# Mutating an antibody Fv against a DUF2946 family protein

The target was a DUF2946 family protein from Gammaproteobacteria: MEDWVQRALAKWPNVPHLYGWIHLDRRGQWFLQGERVDRPKLIDMMRFNYAADDRGCWFFQNGPQRGYVTLAYTPLVFRVQPGGDLIAHTDQTPMQIRQCYLDSDGSVVLDADLGAGCLDGEDLPWVLEHLDVQGGDSVESAVDAALGLPSGSQTTLRLDWRDRSIAVMRLDANAMPTSLGFEREPQPPEAGA

The starting Fv, numbered sequentially along each chain, was: VH: EVQLVQSGAEVKKPGSSVKVSCKASGGTFKHYFISWVRQAPGQGLEWMGVILSALGLIDYAQKFQGRVTITADESTSTAYMELSSLRSEDTAVYYCARESVVRPDDNEIYWGQGTLVTVSS VL: NFMLTQPHSVSESPGKTVTISCTRSSGSIGNGEVQWYQQRPGSAPTTVIYRYDKRPSGVPDRFSGSIDSSSNSASLTISGLKTEDEADYYCQSDESFSFYEVFGGGTKLTVL

Modelled complex:
Amino acid sequence: MEDWVQRALAKWPNVPHLYGWIHLDRRGQWFLQGERVDRPKLIDMMRFNYAADDRGCWFFQNGPQRGYVTLAYTPLVFRVQPGGDLIAHTDQTPMQIRQCYLDSDGSVVLDADLGAGCLDGEDLPWVLEHLDVQGGDSVESAVDAALGLPSGSQTTLRLDWRDRSIAVMRLDANAMPTSLGFEREPQPPEAGA
Amino acid sequence: EVQLVQSGAEVKKPGSSVKVSCKASGGTFKHYFISWVRQAPGQGLEWMGVILSALGLIDYAQKFQGRVTITADESTSTAYMELSSLRSEDTAVYYCARESVVRPDDNEIYWGQGTLVTVSS
Amino acid sequence: NFMLTQPHSVSESPGKTVTISCTRSSGSIGNGEVQWYQQRPGSAPTTVIYRYDKRPSGVPDRFSGSIDSSSNSASLTISGLKTEDEADYYCQSDESFSFYEVFGGGTKLTVL
Repeated sequence: MEDWVQRALAKWPNVPHLYGWIHLDRRGQWFLQGERVDRPKLIDMMRFNYAADDRGCWFFQNGPQRGYVTLAYTPLVFRVQPGGDLIAHTDQTPMQIRQCYLDSDGSVVLDADLGAGCLDGEDLPWVLEHLDVQGGDSVESAVDAALGLPSGSQTTLRLDWRDRSIAVMRLDANAMPTSLGFEREPQPPEAGA
Repeated sequence: EVQLVQSGAEVKKPGSSVKVSCKASGGTFKHYFISWVRQAPGQGLEWMGVILSALGLIDYAQKFQGRVTITADESTSTAYMELSSLRSEDTAVYYCARESVVRPDDNEIYWGQGTLVTVSS
Repeated sequence: NFMLTQPHSVSESPGKTVTISCTRSSGSIGNGEVQWYQQRPGSAPTTVIYRYDKRPSGVPDRFSGSIDSSSNSASLTISGLKTEDEADYYCQSDESFSFYEVFGGGTKLTVL
């Protein structure tokens, strides 16, 4: 959290928070009331002052005020860098991945130490190159089978990342907020209504 | 066309306040950074602060913290800068400048014509 | 906080090329986008370069901007100098994590 933000919070701790003004899409792009933000300084301010509260609601800290973020999918968006390291849209690198998930459309979500993040679709070929199958089937066959499994099922797939073998589970997109502890559409607390 | 039209020149006494307006036309005002910059006679440009009304974002230069208040009225597409406890060294031309933060607006930075504020006893 | 340092003045003959430097005192020059403003006497500033190297509509292509990470500086280059280019030139940048803007001290360009 930036120094000017900390100073503002010390001075004005009770400013009302904003809901529904900021949106993060599946590509890690920021939107302000429906228009895509393209000013790099504002993008950096949002992504470097981005955190979650104890409700699993993610927000941008804007001085004393929080701008709560509506999520198209997950609170983080990951990309694969050259050499196989991951980077979030916040410019942070996860050090740990606890679980990998496939949704019914083949989207990949990682439960990382930083939080839950979807992988950009342009990195799906990298995922396929780093999947192993328990039981000797081809990767392609095992992925097809996995996509057909009920939500919550273990698959025969494992993801190789940083010399680690990470289990892959099937999980429907609508079950991910509850299972991974985040909110896609933050709402004001009822007492403040 | 994008235009920034500022209020007219003012003569003020020490200890009083001044409020300069900056009306923007063209584009969507709430998506503008509106910066305030002043220039004392014979001196360079000095940043005072900025507002982005879509997020309620306001920031001030430390030198002016406590004396400057920047506000905006989205319904009239007008930003305001109020400087209080005026001193003779506050005599300057006060400028506003605009930059849009979203795509379909252009990203060019446009300047107002300036407002001369003279502080004399 | 950082400072932007510009030469106080530069001069060059019509038709020649001049480069005005803008050196950042701390943090990388790449951390905050650099703008260049031209100000003729008695007039408001106008933007000649924004976001390091982009020209506003109507600014001639003989105006260009660049950065050099090894010297931690930005530069405004004006080729084919004309007498109408005689003005004060200011660079401006900011912090990538806030909207605090910093102006250079300005450079007086004389065309002789």

All complexes were modeled, and the binding outcomes were predicted from them rather than measured.

## Step 1: VH I58T

VH I58, in CDR-H2, had no stable contact with the target. Changing it to threonine was predicted to be harmless, and the starting design remained the current lead. Threonine made no lasting contact either, which probably explained the tie, although VH F33 picked up packing against target R39.

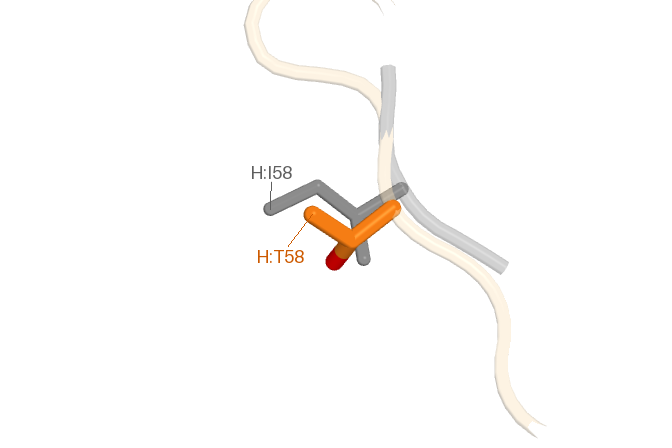
VH I58T, with the old side chain gray and the new one orange; target residues, otherwise blue, are too distant to appear. In every panel, a dashed line is a polar contact in that particular model; the text goes by what most predictions agree on, which may be fewer bonds.

## Step 2: VH E99R

This mutation reversed the charge of a CDR-H3 glutamate that lay against target R39 and formed a salt bridge with it. The calculation disfavored the change, and it was dropped. The mutant could not be placed reliably on the target, so its contacts were unknown. Repulsion between the two arginines was a plausible cause.

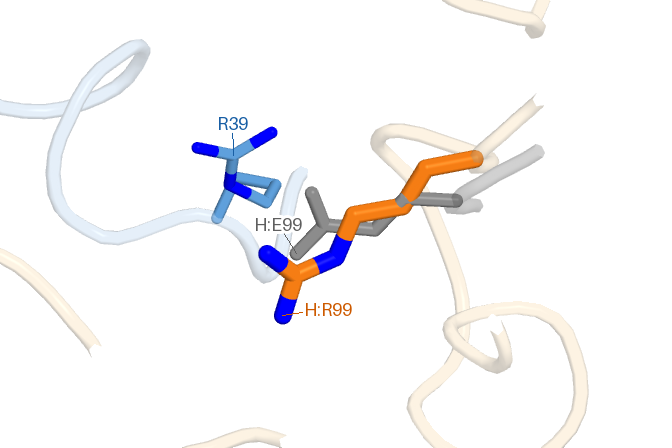
VH E99R beside target R39.

## Step 3: VL D94Y

In CDR-L3, VL D94 formed salt bridges with target R39 and K41 and rested against the latter. Tyrosine came out ahead in the prediction and entered the current lead.

It packed against target K41 and hydrogen-bonded to that residue's backbone. Nearby, VH E99 gained a salt bridge to target K41, and VH F33 settled against target K41 and L42. VH V101 lost its backbone hydrogen bond to target R39, and VL F99 its packing on target K41. The aspartate may have been expendable because VH E99 could pair with both positive charges.

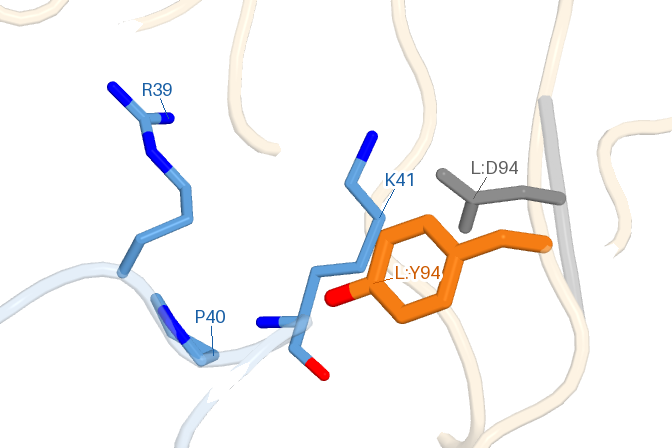
VL D94Y with target R39, P40 and K41.

## Step 4: VL F99L

VL F99, also in CDR-L3, leaned on the helical target residues L42 and M45. The predicted effect of leucine was positive, and the mutation was carried forward. Leucine kept only the contact with target M45, so added packing did not explain the gain. It may simply have fitted beside the helix more easily than a rigid ring.

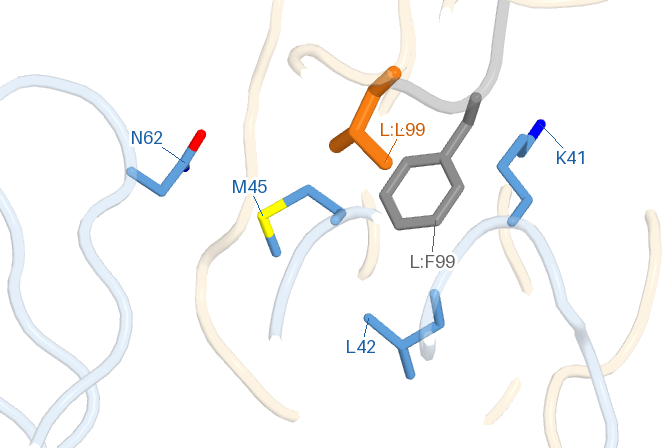
VL F99L among target K41, L42, M45 and N62.

## Step 5: VH H31F/R103P

VH H31, in CDR-H1, only grazed target L32 and E35, while VH R103, in CDR-H3, lay against target D38. The double mutant was favored by the calculation and became the current lead.

Phenylalanine covered target L32, Q33 and E35, and proline met target R36 and D38. The backbones of VH A54 and V102 gained hydrogen bonds to target Q33 and D38, respectively, and VL R51 reached target P40. VH L55, E99 and V102 each gave up some packing. The larger ring may have filled space better, while proline may have stiffened the loop and removed a positive charge near target R36. Neither mutation was tested alone, so the credit could not be divided.

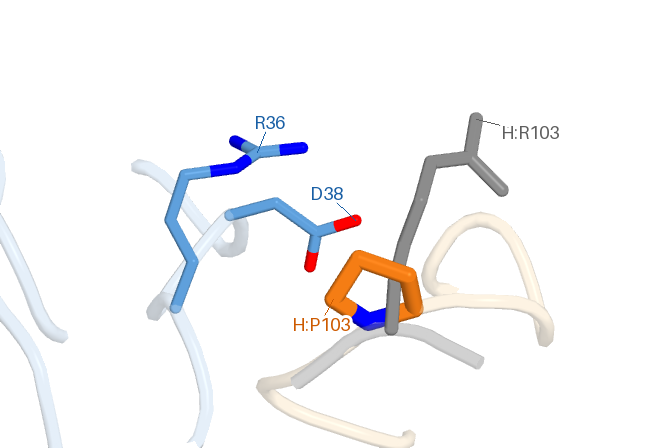
VH R103P with target R36 and D38.

## Step 6: VH L55I

VH L55, in CDR-H2, sat on a hydrophobic patch formed by target I22, L32 and F60. Isoleucine came out level in the prediction and was not adopted. It held the same patch and added target L18, but VH F31 lost packing on target Q33, and VH A54 on target L32. Gains and losses apparently balanced.

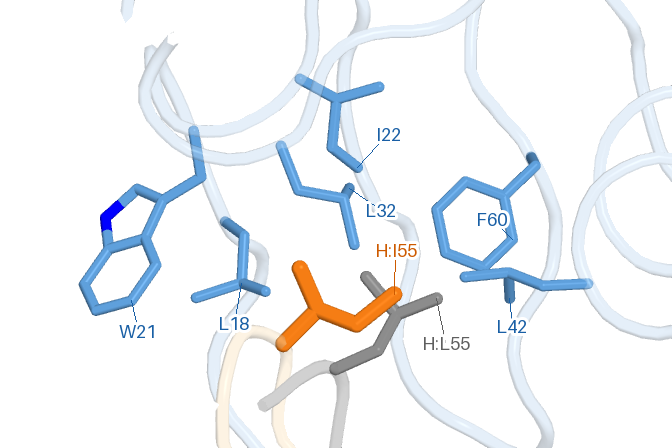
VH L55I among target L18, I22, L32 and F60.

## Step 7: VH S53P

VH S53, in the same loop, brushed target W21. The predicted effect of proline was neutral, and serine stayed. Proline made no persistent contact, suggesting that the original one had contributed little.

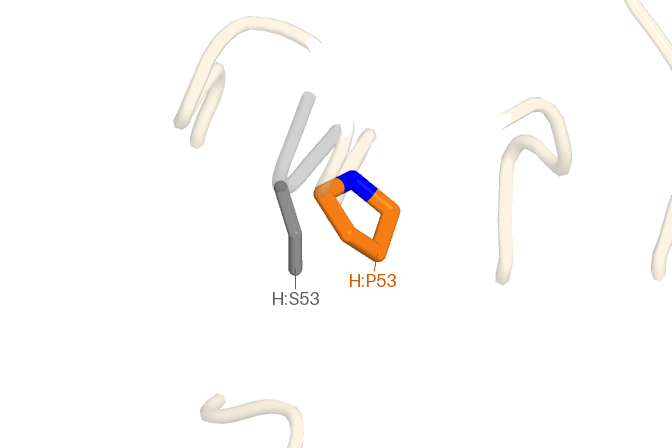
VH S53P, with no target residue near enough to draw.

## Step 8: VH N107T

VH N107, in CDR-H3, hydrogen-bonded to target D38 and packed against both it and R39. Threonine was predicted to be harmful and was rejected.

The new side chain scarcely reached target D38. VH V102 also lost its hydrogen bond to that residue, while VH P103 and VL R51 lost packing on target R36 and P40, respectively. VH L55 and E99 regained some packing. Threonine was probably too short to replace an amide that helped organize the neighboring contacts.

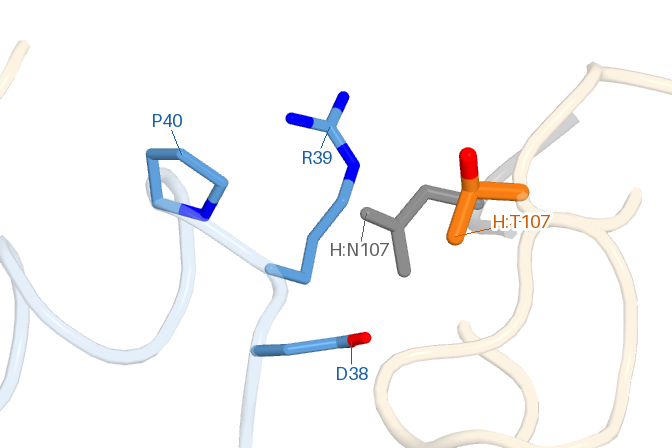
VH N107T near target D38, R39 and P40.

## Step 9: VH V102I / VL S98T

VH V102, in CDR-H3, touched target E35 and hydrogen-bonded through its backbone to target D38. VL S98, in CDR-L3, skimmed target M45. The calculation neither favored nor disfavored the pair, leaving the current lead unchanged. Both new residues reproduced the old contacts, so their extra methyl groups seemed to add nothing useful.

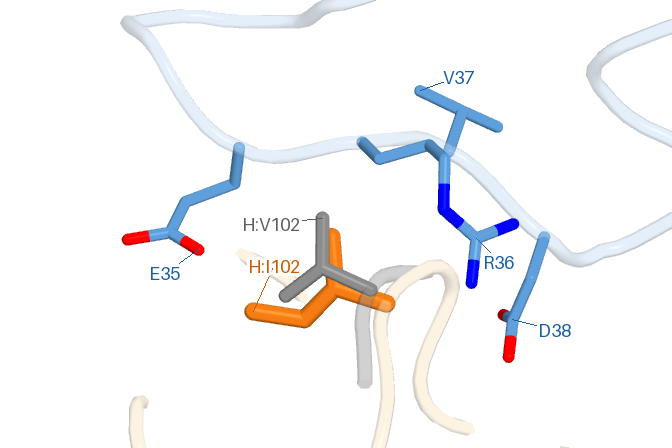
VH V102I alongside target E35, R36, V37 and D38.

## Step 10: VH I58T

This mutation was retried on the current lead, where VH I58 still lacked a stable target contact. It again came out even in the prediction and was set aside. Threonine found no partner, consistent with a position outside the interface.

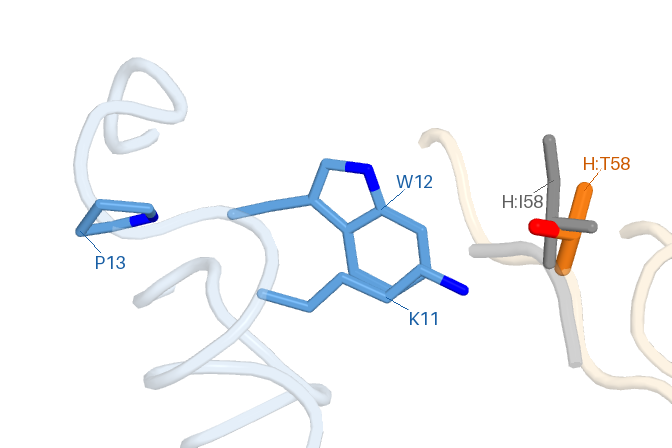
VH I58T with target K11, W12 and P13.

## Step 11: VH F31P / VL L99V

VH F31 lay across target L32, Q33 and E35, and VL L99 rested on target M45. The double mutant came out far behind in the prediction and was discarded.

Valine still met target M45, but proline retained only target L32. VH K30 and A54 lost their hydrogen bonds to target Q33, and VH V101 its backbone bond to target R39, although VH E99 and VL Y94 recovered contacts. Proline lacks both an aromatic surface and a backbone NH, so it may have unsettled CDR-H1. A cost from valine could not be excluded.

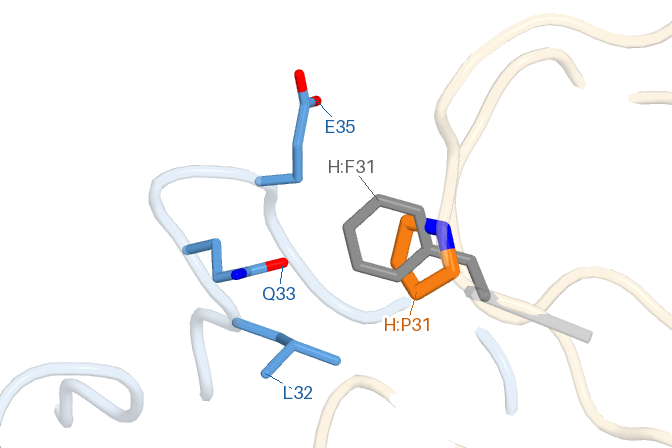
VH F31P facing target L32, Q33 and E35.

## Step 12: VH V102I

VH V102, which contacted target E35 and D38, was now mutated alone. Isoleucine was predicted to be harmless but no help, so valine stayed. Packing on target E35 persisted, while the backbone hydrogen bond to target D38 was absent, suggesting that this bond was not decisive by itself.

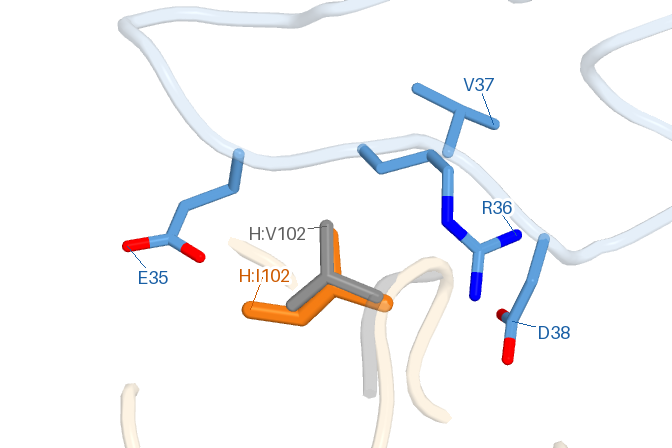
VH V102I next to target E35 through D38.

## Step 13: VL S98T

VL S98 had only a glancing contact with target M45. Threonine alone made no appreciable difference to the prediction and was not kept. It had no stable contact of its own, although VL F97 gained packing on target F48. The position appeared peripheral.

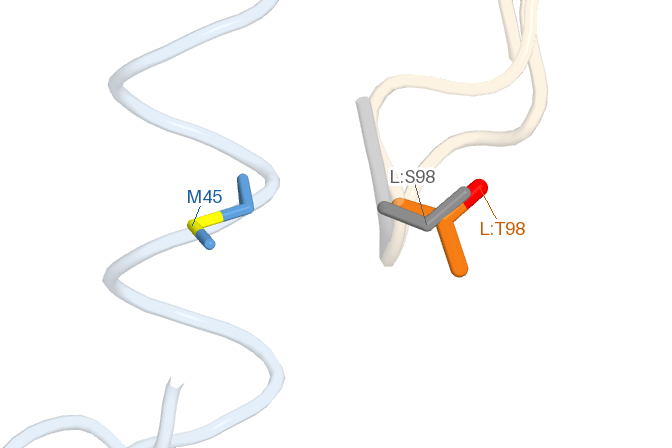
VL S98T near target M45.

## Step 14: VL F97G

VL F97, in CDR-L3, hydrogen-bonded through its backbone to target N49. Removing the side chain had a neutral predicted effect, and the current lead stood. Glycine preserved the bond, though VL S96 lost packing on target F48. The ring was probably dispensable because the main chain made the contact.

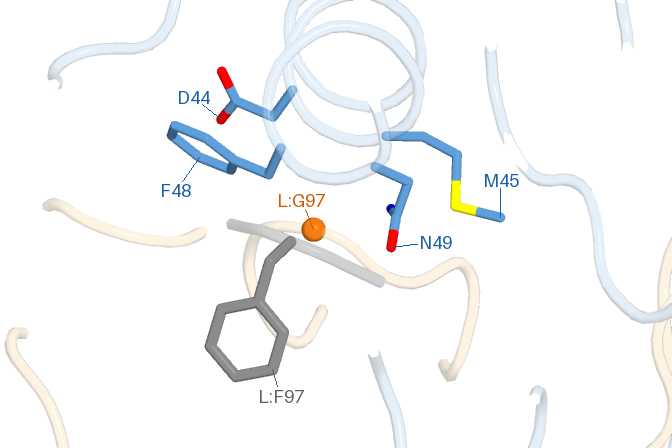
VL F97G with target D44, M45, F48 and N49.

## The resulting design

The best design combined VH H31F/R103P with VL D94Y/F99L and came out far ahead of the start, with a confidently predicted interface: VH: EVQLVQSGAEVKKPGSSVKVSCKASGGTFKFYFISWVRQAPGQGLEWMGVILSALGLIDYAQKFQGRVTITADESTSTAYMELSSLRSEDTAVYYCARESVVPPDDNEIYWGQGTLVTVSS VL: NFMLTQPHSVSESPGKTVTISCTRSSGSIGNGEVQWYQQRPGSAPTTVIYRYDKRPSGVPDRFSGSIDSSSNSASLTISGLKTEDEADYYCQSYESFSLYEVFGGGTKLTVL

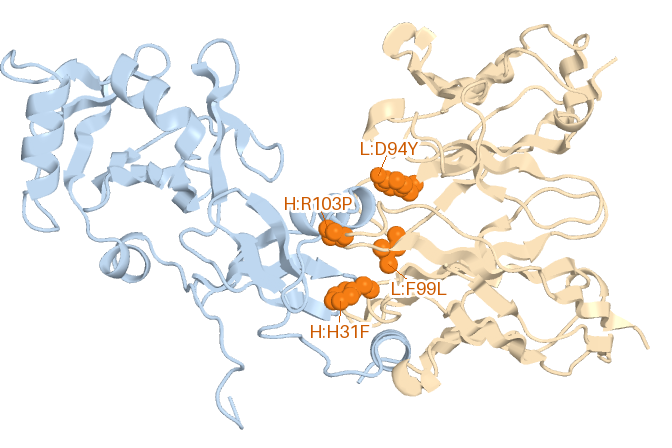
The final complex, with the target pale blue, the binder pale orange and the mutated side chains as orange spheres.

## What this target wanted from a binder

The predictions favored acidic partners for target R39 and K41. VH E99 paired with both, supported by VL E33 and E101, which were never mutated. Along the target loop from E35 to R39, they favored asparagine at VH 107, beside backbone hydrogen bonds from VH V101 and V102.

Around this polar center, the calculation preferred tyrosine at VL 94 against target K41, leucine at VL 99 against target M45, and phenylalanine at VH 31 together with proline at VH 103. Either leucine or isoleucine at VH 55 suited the target's hydrophobic patch. The mutations tried at VH 53, 58 and 102 and at VL 97 and 98 mattered little.

The predictions argued against a positive charge at VH 99, a shorter, branched side chain at VH 107, and proline at VH 31 combined with valine at VL 99.